A tryptophan on an exposed strand, flanked by tyrosines and a crowd of acids, is the landmark of this site. It belongs to the divalent cation tolerance protein from Actinomycetes, and the job is to improve a small helical binder that sits against it. Everything below, structures and outcomes alike, is computed by a structural model: plausible, but never checked by experiment.

Target: MTHVVVITTTATADAAADLGRAAVTRGLAACAQLVGPIRSIYRWEGAVQDDTEHQCWLKTTLEQVEPLTAFITEHHDYDVPEVIALPVVGGSPAYLDWVSAAVR

Starting binder: DEEDEDDDDEPAPRRGGGPGRVRTFADARRKMRRRLDLFPTREEGLAAMFRFLDHYGFSSPRQRRKAVRIVDAYFAARDAARRRR

Predicted starting complex, target first:
Amino acid sequence: MTHVVVITTTATADAAADLGRAAVTRGLAACAQLVGPIRSIYRWEGAVQDDTEHQCWLKTTLEQVEPLTAFITEHHDYDVPEVIALPVVGGSPAYLDWVSAAVR
Amino acid sequence: DEEDEDDDDEPAPRRGGGPGRVRTFADARRKMRRRLDLFPTREEGLAAMFRFLDHYGFSSPRQRRKAVRIVDAYFAARDAARRRR
């Protein structure tokens, strides 16, 4: 079983919470952890931006990455949302087993 | 009566930058529709839409009335679709 952290970035803490709550409620993720505020520095439309943003970190399984990414993209406020998946290369077995049991 | 539709061109007092930018009330309306499916009830959806509008500075009574109509239409359509199942 491959476990994954999916990360998405939003303009507000409320948006991150809304996405995270819905993802957990629908069984797409076992846990949603809200991270922020963060400071984002990036180039957009020819200019360097320096924004305050927020993230939702979702603990799930590889099987859920495609449906979770689609769900986040459909409900995200950004035109080009950050939604990325990072593999969990190890961790406490009881926690990882719980993640597998909590998703659909 | 029809003055609510003129709000669409009103620029956001607090736009944000980059991919999260909301330039006008029309942008905000489009983004509101993306979020409504996240909420199990009309009441929760409306509260979230008011917070969304407040974040970008859209606080006029007309804009709030327009948000109510958007939310009501969404949930009416969703409730009708669910009754067909």

The tryptophan is the target's Trp44. Beside it lie Tyr42, Tyr78 and Val80, with Glu45, Asp51, Glu53, Asp77, Asp79 and Glu82 spread around them. Further along, two target helices supply a greasy patch (Leu19, Ala22, Phe71) edged by Asp18, His75 and a basic residue, Arg26. The binder answers with an arginine-rich loop, residues 18 to 23, facing the strands, and with helix 2, whose Arg30, Lys31 and Arg35 meet acids while Leu38, at its end, covers the greasy patch. Helix 3 adds Arg51, Phe52 and His55. The starting design is the first lead.

The first candidate carries L38Q. In the current lead, the binder's Leu38 packs against the target's Asp18, Leu19, Phe71 and His75. It would seem that L38Q leaves predicted affinity for the target lower. The model finds no settled position for Gln38, and a polar amide is probably a poor match for a largely greasy patch. The lead is unchanged.

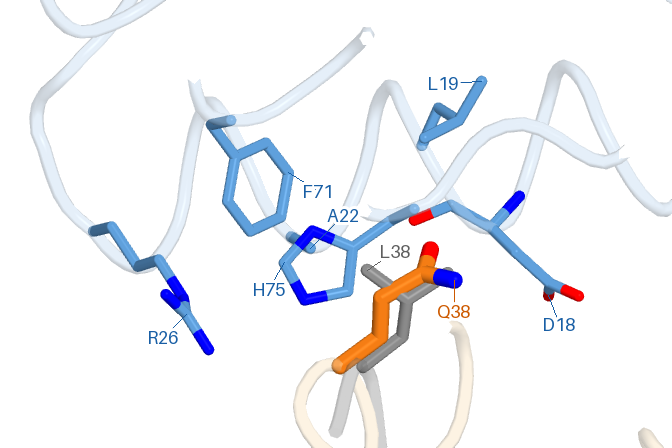
Close-up of L38Q, with the old side chain in gray, the new one in orange and the target's Asp18, Leu19, Phe71 and His75 among the residues in blue. These views use one predicted model apiece and draw its polar contacts as dashes; the description keeps to bonds found in a majority of the models.

Next is P19L, in the binder's loop. Pro19 packs on the target's Tyr42, Trp44, Tyr78 and Val80, and its backbone hydrogen-bonds with the backbone of Asp79. Here's my read on P19L: probably no real difference in predicted affinity. Leu19 keeps Tyr42, Trp44 and Val80 but loses Tyr78 and the Asp79 bond, while the backbone of neighboring Gly18 picks up hydrogen bonds to Tyr42 and Asp51. That looks like an even trade. The lead stays.

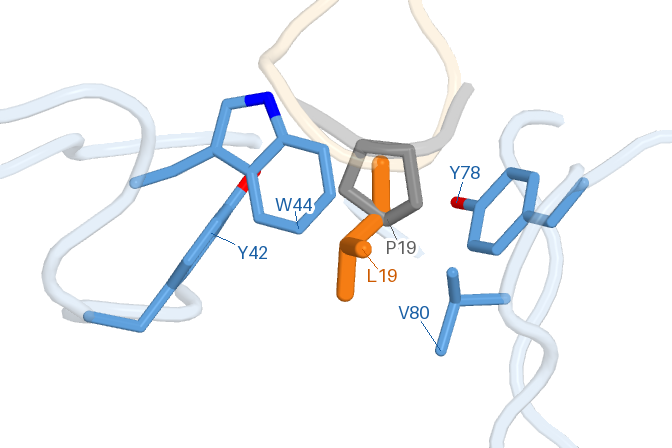
Close-up of P19L against the target's Tyr42, Trp44, Tyr78 and Val80.

The next candidate has two mutations, P19V and F39N. Pro19 has the contacts just described; Phe39, in the loop after helix 2, packs on the target's Asp18. Note re P19V/F39N: predicted to weaken affinity for the target. Neither new side chain settles into a clear position. Asparagine offers much less surface than phenylalanine, which may be part of it, but the two changes can't be told apart here. The lead stays.

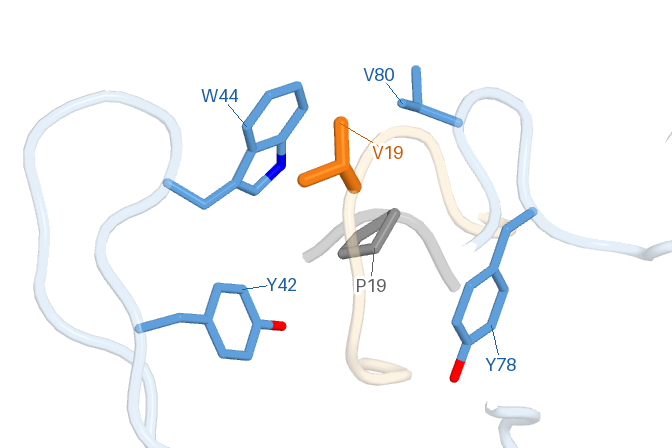
Close-up of P19V, with the target's Tyr42, Trp44, Tyr78 and Val80.

Now G18R. In the lead, Gly18 only grazes the target's Tyr42, Trp44, Gln49 and Asp51. It would seem that G18R leaves predicted affinity where it was. That is despite a lot of new contact: Arg18 forms salt bridges with the target's Glu53 and Glu82 and packs on Tyr42, Glu53 and Tyr78. The cost falls on Pro19 next door, which gives up its packing on Tyr42 and Tyr78 and its backbone bond with Asp79. Gains and losses plausibly cancel, so the lead holds.

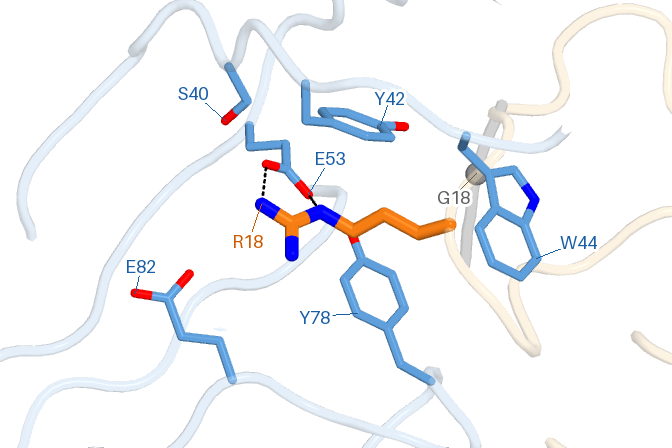
Close-up of G18R, with the target's Tyr42, Trp44, Glu53, Tyr78 and Glu82 among the residues drawn.

Back to the end of helix 2 with L38M. The old Leu38 covers the target's Asp18, Leu19, Phe71 and His75. Here's my read on L38M: probably a gain in predicted affinity. Met38 keeps all of those contacts and reaches Ala22 as well. In the loop, Gly20 now shares a backbone bond with Asp79, and Arg21 forms salt bridges with Asp51 and Glu53; Arg35 loses its packing on Asp77. A longer, more flexible greasy chain probably fills this patch better. The design with Met38 becomes the current lead.

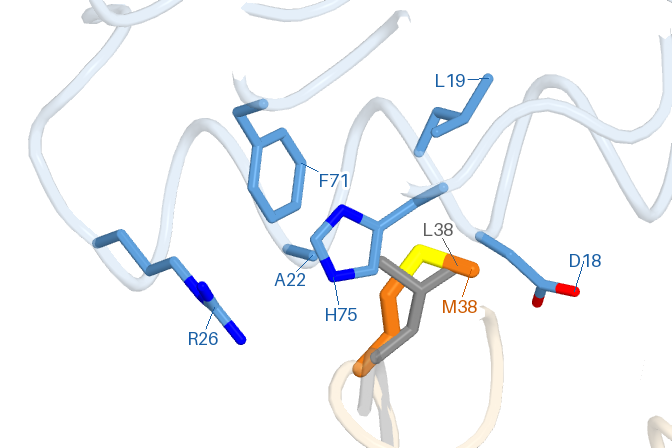
Close-up of L38M, with the target's Asp18, Leu19, Ala22, Phe71 and His75 among the residues drawn.

The next candidate is F39W, made on the Met38 lead, where Phe39 still packs on the target's Asp18. Note re F39W: predicted to weaken affinity for the target. Trp39 keeps the Asp18 contact, and Arg35 gains a hydrogen bond to the backbone of His75. But Met38 loses its packing on Leu19, and Arg51 its packing on Asp14. The larger ring may push its neighbors out of place. The lead stays.

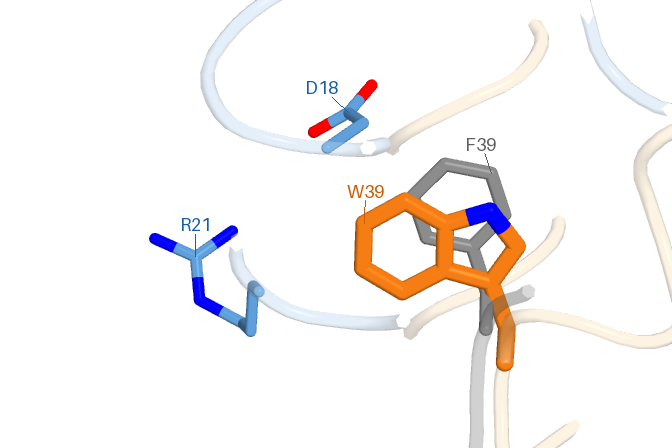
Close-up of F39W beside the target's Asp18 and Arg21.

R21E reverses a charge in the binder's loop. Arg21 forms salt bridges with the target's Asp51 and Glu53, and both hydrogen-bonds to and packs on Tyr78. It would seem that R21E leaves predicted affinity lower. Glu21 keeps only a glancing touch on Asp79, and two bonds elsewhere vanish: Gly18 to Trp44 and Tyr56 to Asp77. An acid facing a cluster of acids is likely repelled. The lead is unchanged.

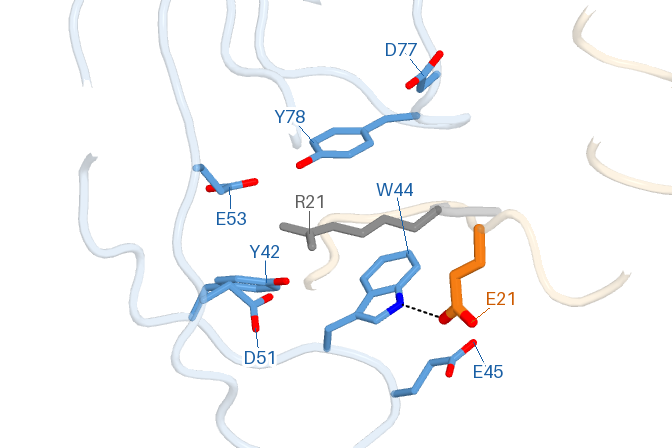
Close-up of R21E among the target's Tyr42, Glu45, Asp51, Glu53 and Tyr78, with other nearby residues.

On helix 3, Y56Q replaces a tyrosine that hydrogen-bonds to the target's Asp77. Here's my read on Y56Q: probably a loss in predicted affinity. Gln56 hardly meets Asp77, and several loop contacts go too: the Gly18 bond to Trp44, the Gly20 bond with Asp79 and the Arg21 salt bridge with Asp51. Glutamine can still hydrogen-bond, but it lacks the tyrosine's ring and probably doesn't fill the same space. The lead stays.

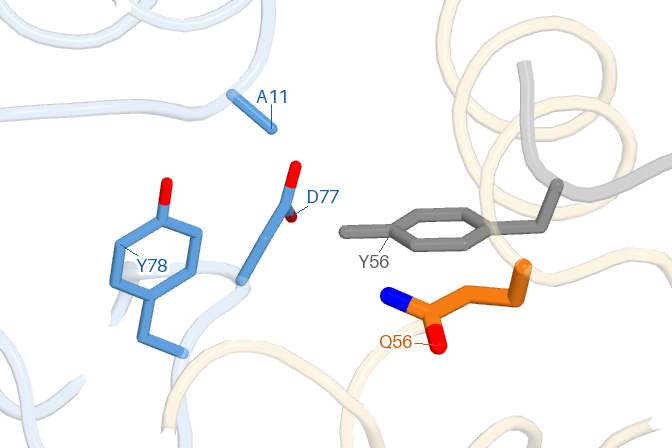
Close-up of Y56Q near the target's Ala11, Asp77 and Tyr78.

Another pair follows: P19F and M38R. In this lead Pro19 packs on the target's Tyr42 and Trp44, and Met38 sits over Asp18, Leu19, Ala22, Phe71 and His75. Note re P19F/M38R: predicted to weaken affinity for the target by a large margin. Neither replacement finds a dependable position. A charged arginine is probably costly on the greasy patch, though the share owed to Phe19 is unknown. The lead stays.

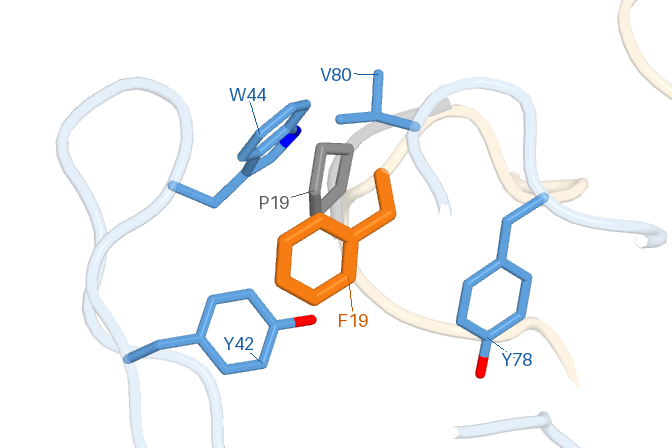
Close-up of P19F, with the target's Tyr42, Trp44, Tyr78 and Val80.

D37R touches the one binder acid that meets the target's Arg26. Asp37, near the end of helix 2, forms a salt bridge with Arg26, bonds to it through its backbone as well, and hydrogen-bonds to His75. It would seem that D37R leaves predicted affinity lower. Arg37 finds a salt bridge with Glu74 instead, and Arg34 gains one with Asp79, but the loop loses Gly20's bond with Asp79 and Arg21's salt bridges with Asp51 and Glu53. Setting a positive charge near Arg26 is likely unfavorable. The lead stays.

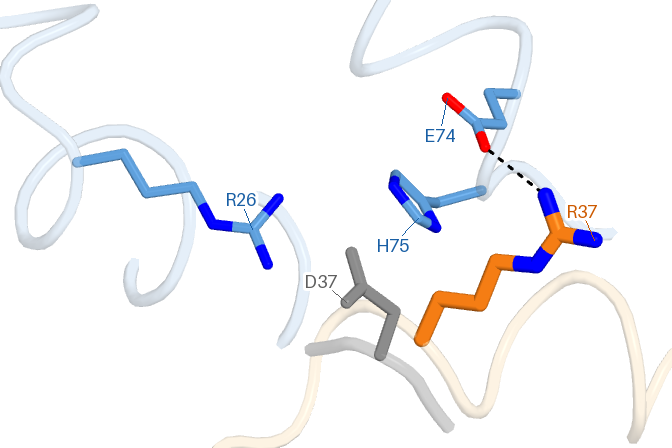
Close-up of D37R, with the target's Arg26, Glu74 and His75.

R23N returns to the binder's loop, where Arg23 forms a salt bridge with the target's Glu45. Here's my read on R23N: probably a loss in predicted affinity. Asn23 makes no lasting contact. Arg21 swings over to Glu45 in its place, abandoning Asp51 and Glu53, and Gly20's bond with Asp79 goes as well. Asparagine is short and uncharged, so one arginine now seems to cover for two. The lead stays.

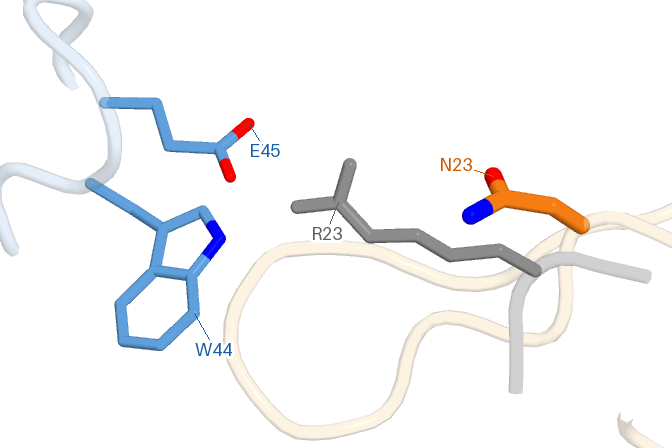
Close-up of R23N by the target's Trp44 and Glu45.

Position 39 comes up again with F39I, the lead's Phe39 still packing on the target's Asp18. Note re F39I: predicted to weaken affinity for the target. Ile39 just brushes Asp18. Asp37 loses its salt bridge with Arg26, Tyr56 its bond to Asp77, and Arg35 trades packing on His75 for packing on Ala15. Isoleucine probably has too little surface to replace the phenylalanine ring. The lead stays.

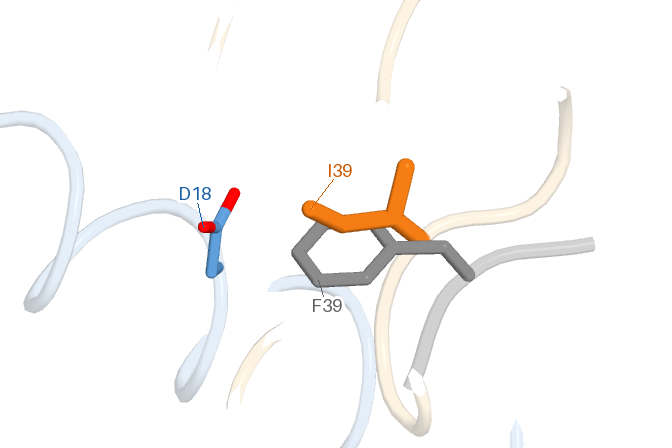
Close-up of F39I at the target's Asp18.

The next candidate pairs P19K with M49A. Pro19 packs on the target's Tyr42 and Trp44; Met49, on helix 3, has no lasting contact with the target. It would seem that P19K/M49A leaves predicted affinity much higher. Lys19 forms a salt bridge with Glu53, packs on Tyr42 and Tyr78, and shares backbone bonds with Asp79 and Val80. Gly18's bond to Trp44 and His55's packing on Ala11 are lost. Ala49 still touches nothing steadily, so the new contacts point toward the lysine, whose charge suits this acidic stretch; no variant separates the two, however. This design is the new current lead.

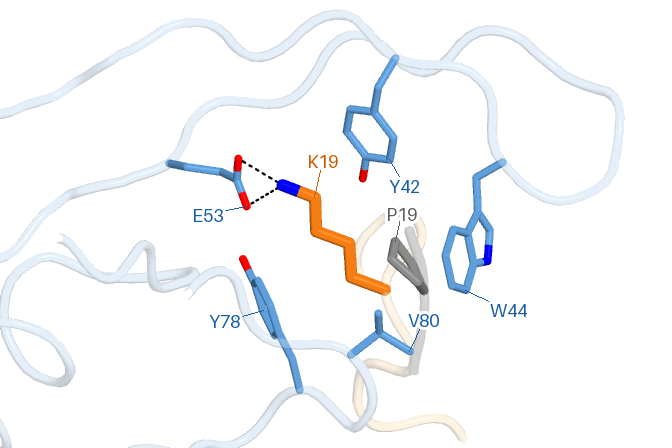
Close-up of P19K, with the target's Tyr42, Trp44, Glu53, Tyr78 and Val80.

V22P follows, in the same loop. Val22 merely skims the target's Asp77. Here's my read on V22P: probably a gain in predicted affinity. Pro22 touches Asp77 just as lightly, so the difference shows up in its neighbors: Arg21 gains a hydrogen bond to Tyr42, Arg34 a salt bridge with Glu74, and Arg35 one with Asp77. Proline is rigid, and may hold the loop in a shape that helps these arginines. The lead now carries Pro22.

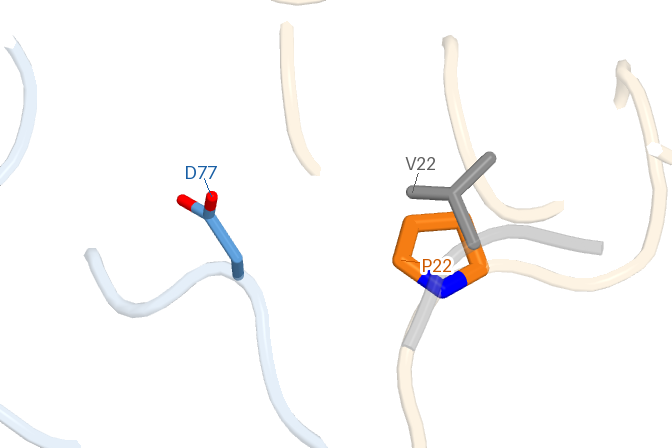
Close-up of V22P near the target's Asp77.

On helix 3, H55Y changes a histidine that packs on the target's Thr12. Note re H55Y: predicted to leave affinity for the target as is. Tyr55 keeps Thr12 and adds Ala11, while Arg34 drops its salt bridge with Glu74. The small gain in packing perhaps offsets the lost charge pair. The lead stays.

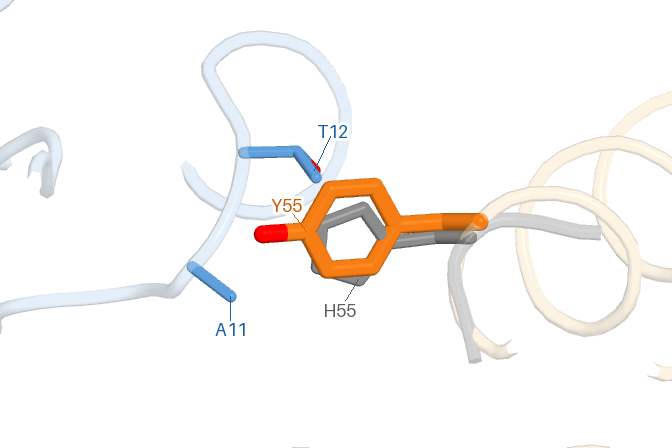
Close-up of H55Y on the target's Ala11 and Thr12.

F52W is one turn back along helix 3, where Phe52 packs on the target's Asp77. It would seem that F52W leaves predicted affinity lower. Trp52 keeps the packing and even adds a hydrogen bond to Asp77, yet Arg34 again loses Glu74. The contacts don't fully explain the drop; the extra bulk may be hard to accommodate. The lead stays.

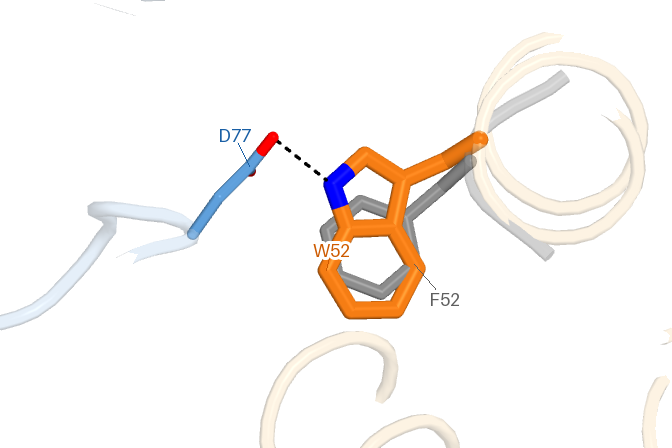
Close-up of F52W at the target's Asp77.

P22I puts a branched, greasy residue where the lead has Pro22, which skims the target's Asp77. Here's my read on P22I: probably a large loss in predicted affinity. Ile22 skims Asp77 in the same way, but Arg21 loses its bond to Tyr42 and Arg34 its salt bridge with Glu74. Giving up proline's rigidity may loosen the loop, though these contacts alone hardly account for so big a fall. The lead stays.

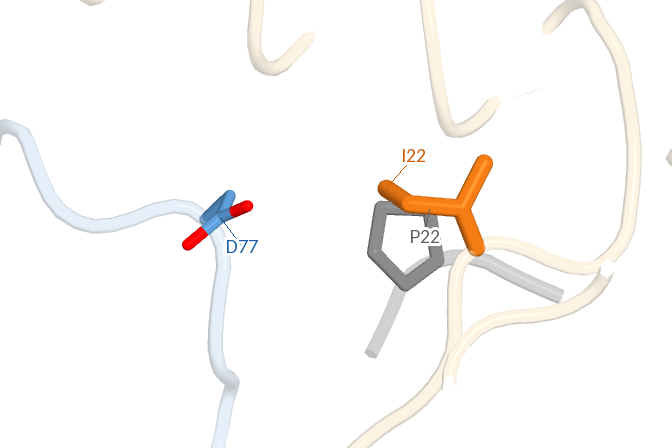
Close-up of P22I near the target's Asp77.

So the overall best is the lead carrying L38M, P19K, M49A and V22P, with predicted affinity far above that of the starting design.

Final binder: DEEDEDDDDEPAPRRGGGKGRPRTFADARRKMRRRLDMFPTREEGLAAAFRFLDHYGFSSPRQRRKAVRIVDAYFAARDAARRRR

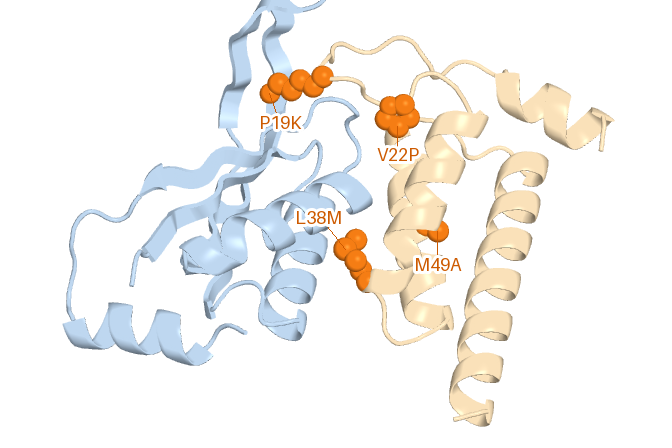
The whole final complex, target in pale blue and binder in pale orange, with the side chains that differ from the start shown as orange spheres.

What do the predictions favor against this target? First, positive charge in the binder's loop. Arg21 and Arg23 face the target's Glu45, Asp51 and Glu53, and replacing either is predicted to cost affinity, most understandably when an acid goes in. Lysine at 19 fits the same logic, though its large gain arrived together with M49A. Adding more charge isn't automatically useful: arginine at 18 makes salt bridges but disturbs its neighbor, for no net change.

Second, a flexible greasy side chain at 38, over the target's Leu19, Ala22 and Phe71. Methionine is favored over leucine, and glutamine is disfavored; arginine looks bad too, but was only seen alongside P19F.

Third, an acid at 37, the binder's partner for the target's Arg26. Fourth, aromatic rings of the right size: phenylalanine at 39, where both tryptophan and isoleucine do worse, phenylalanine rather than tryptophan at 52, and tyrosine rather than glutamine at 56. Position 55 is more tolerant, taking histidine or tyrosine equally well.

Finally, proline at 22, favored over both valine and isoleucine even though it hardly touches the target. A residue can matter through the neighbors it positions. What to avoid, then, is acid facing the target's acids, polar groups on its greasy patch, and extra bulk where a phenylalanine already fits.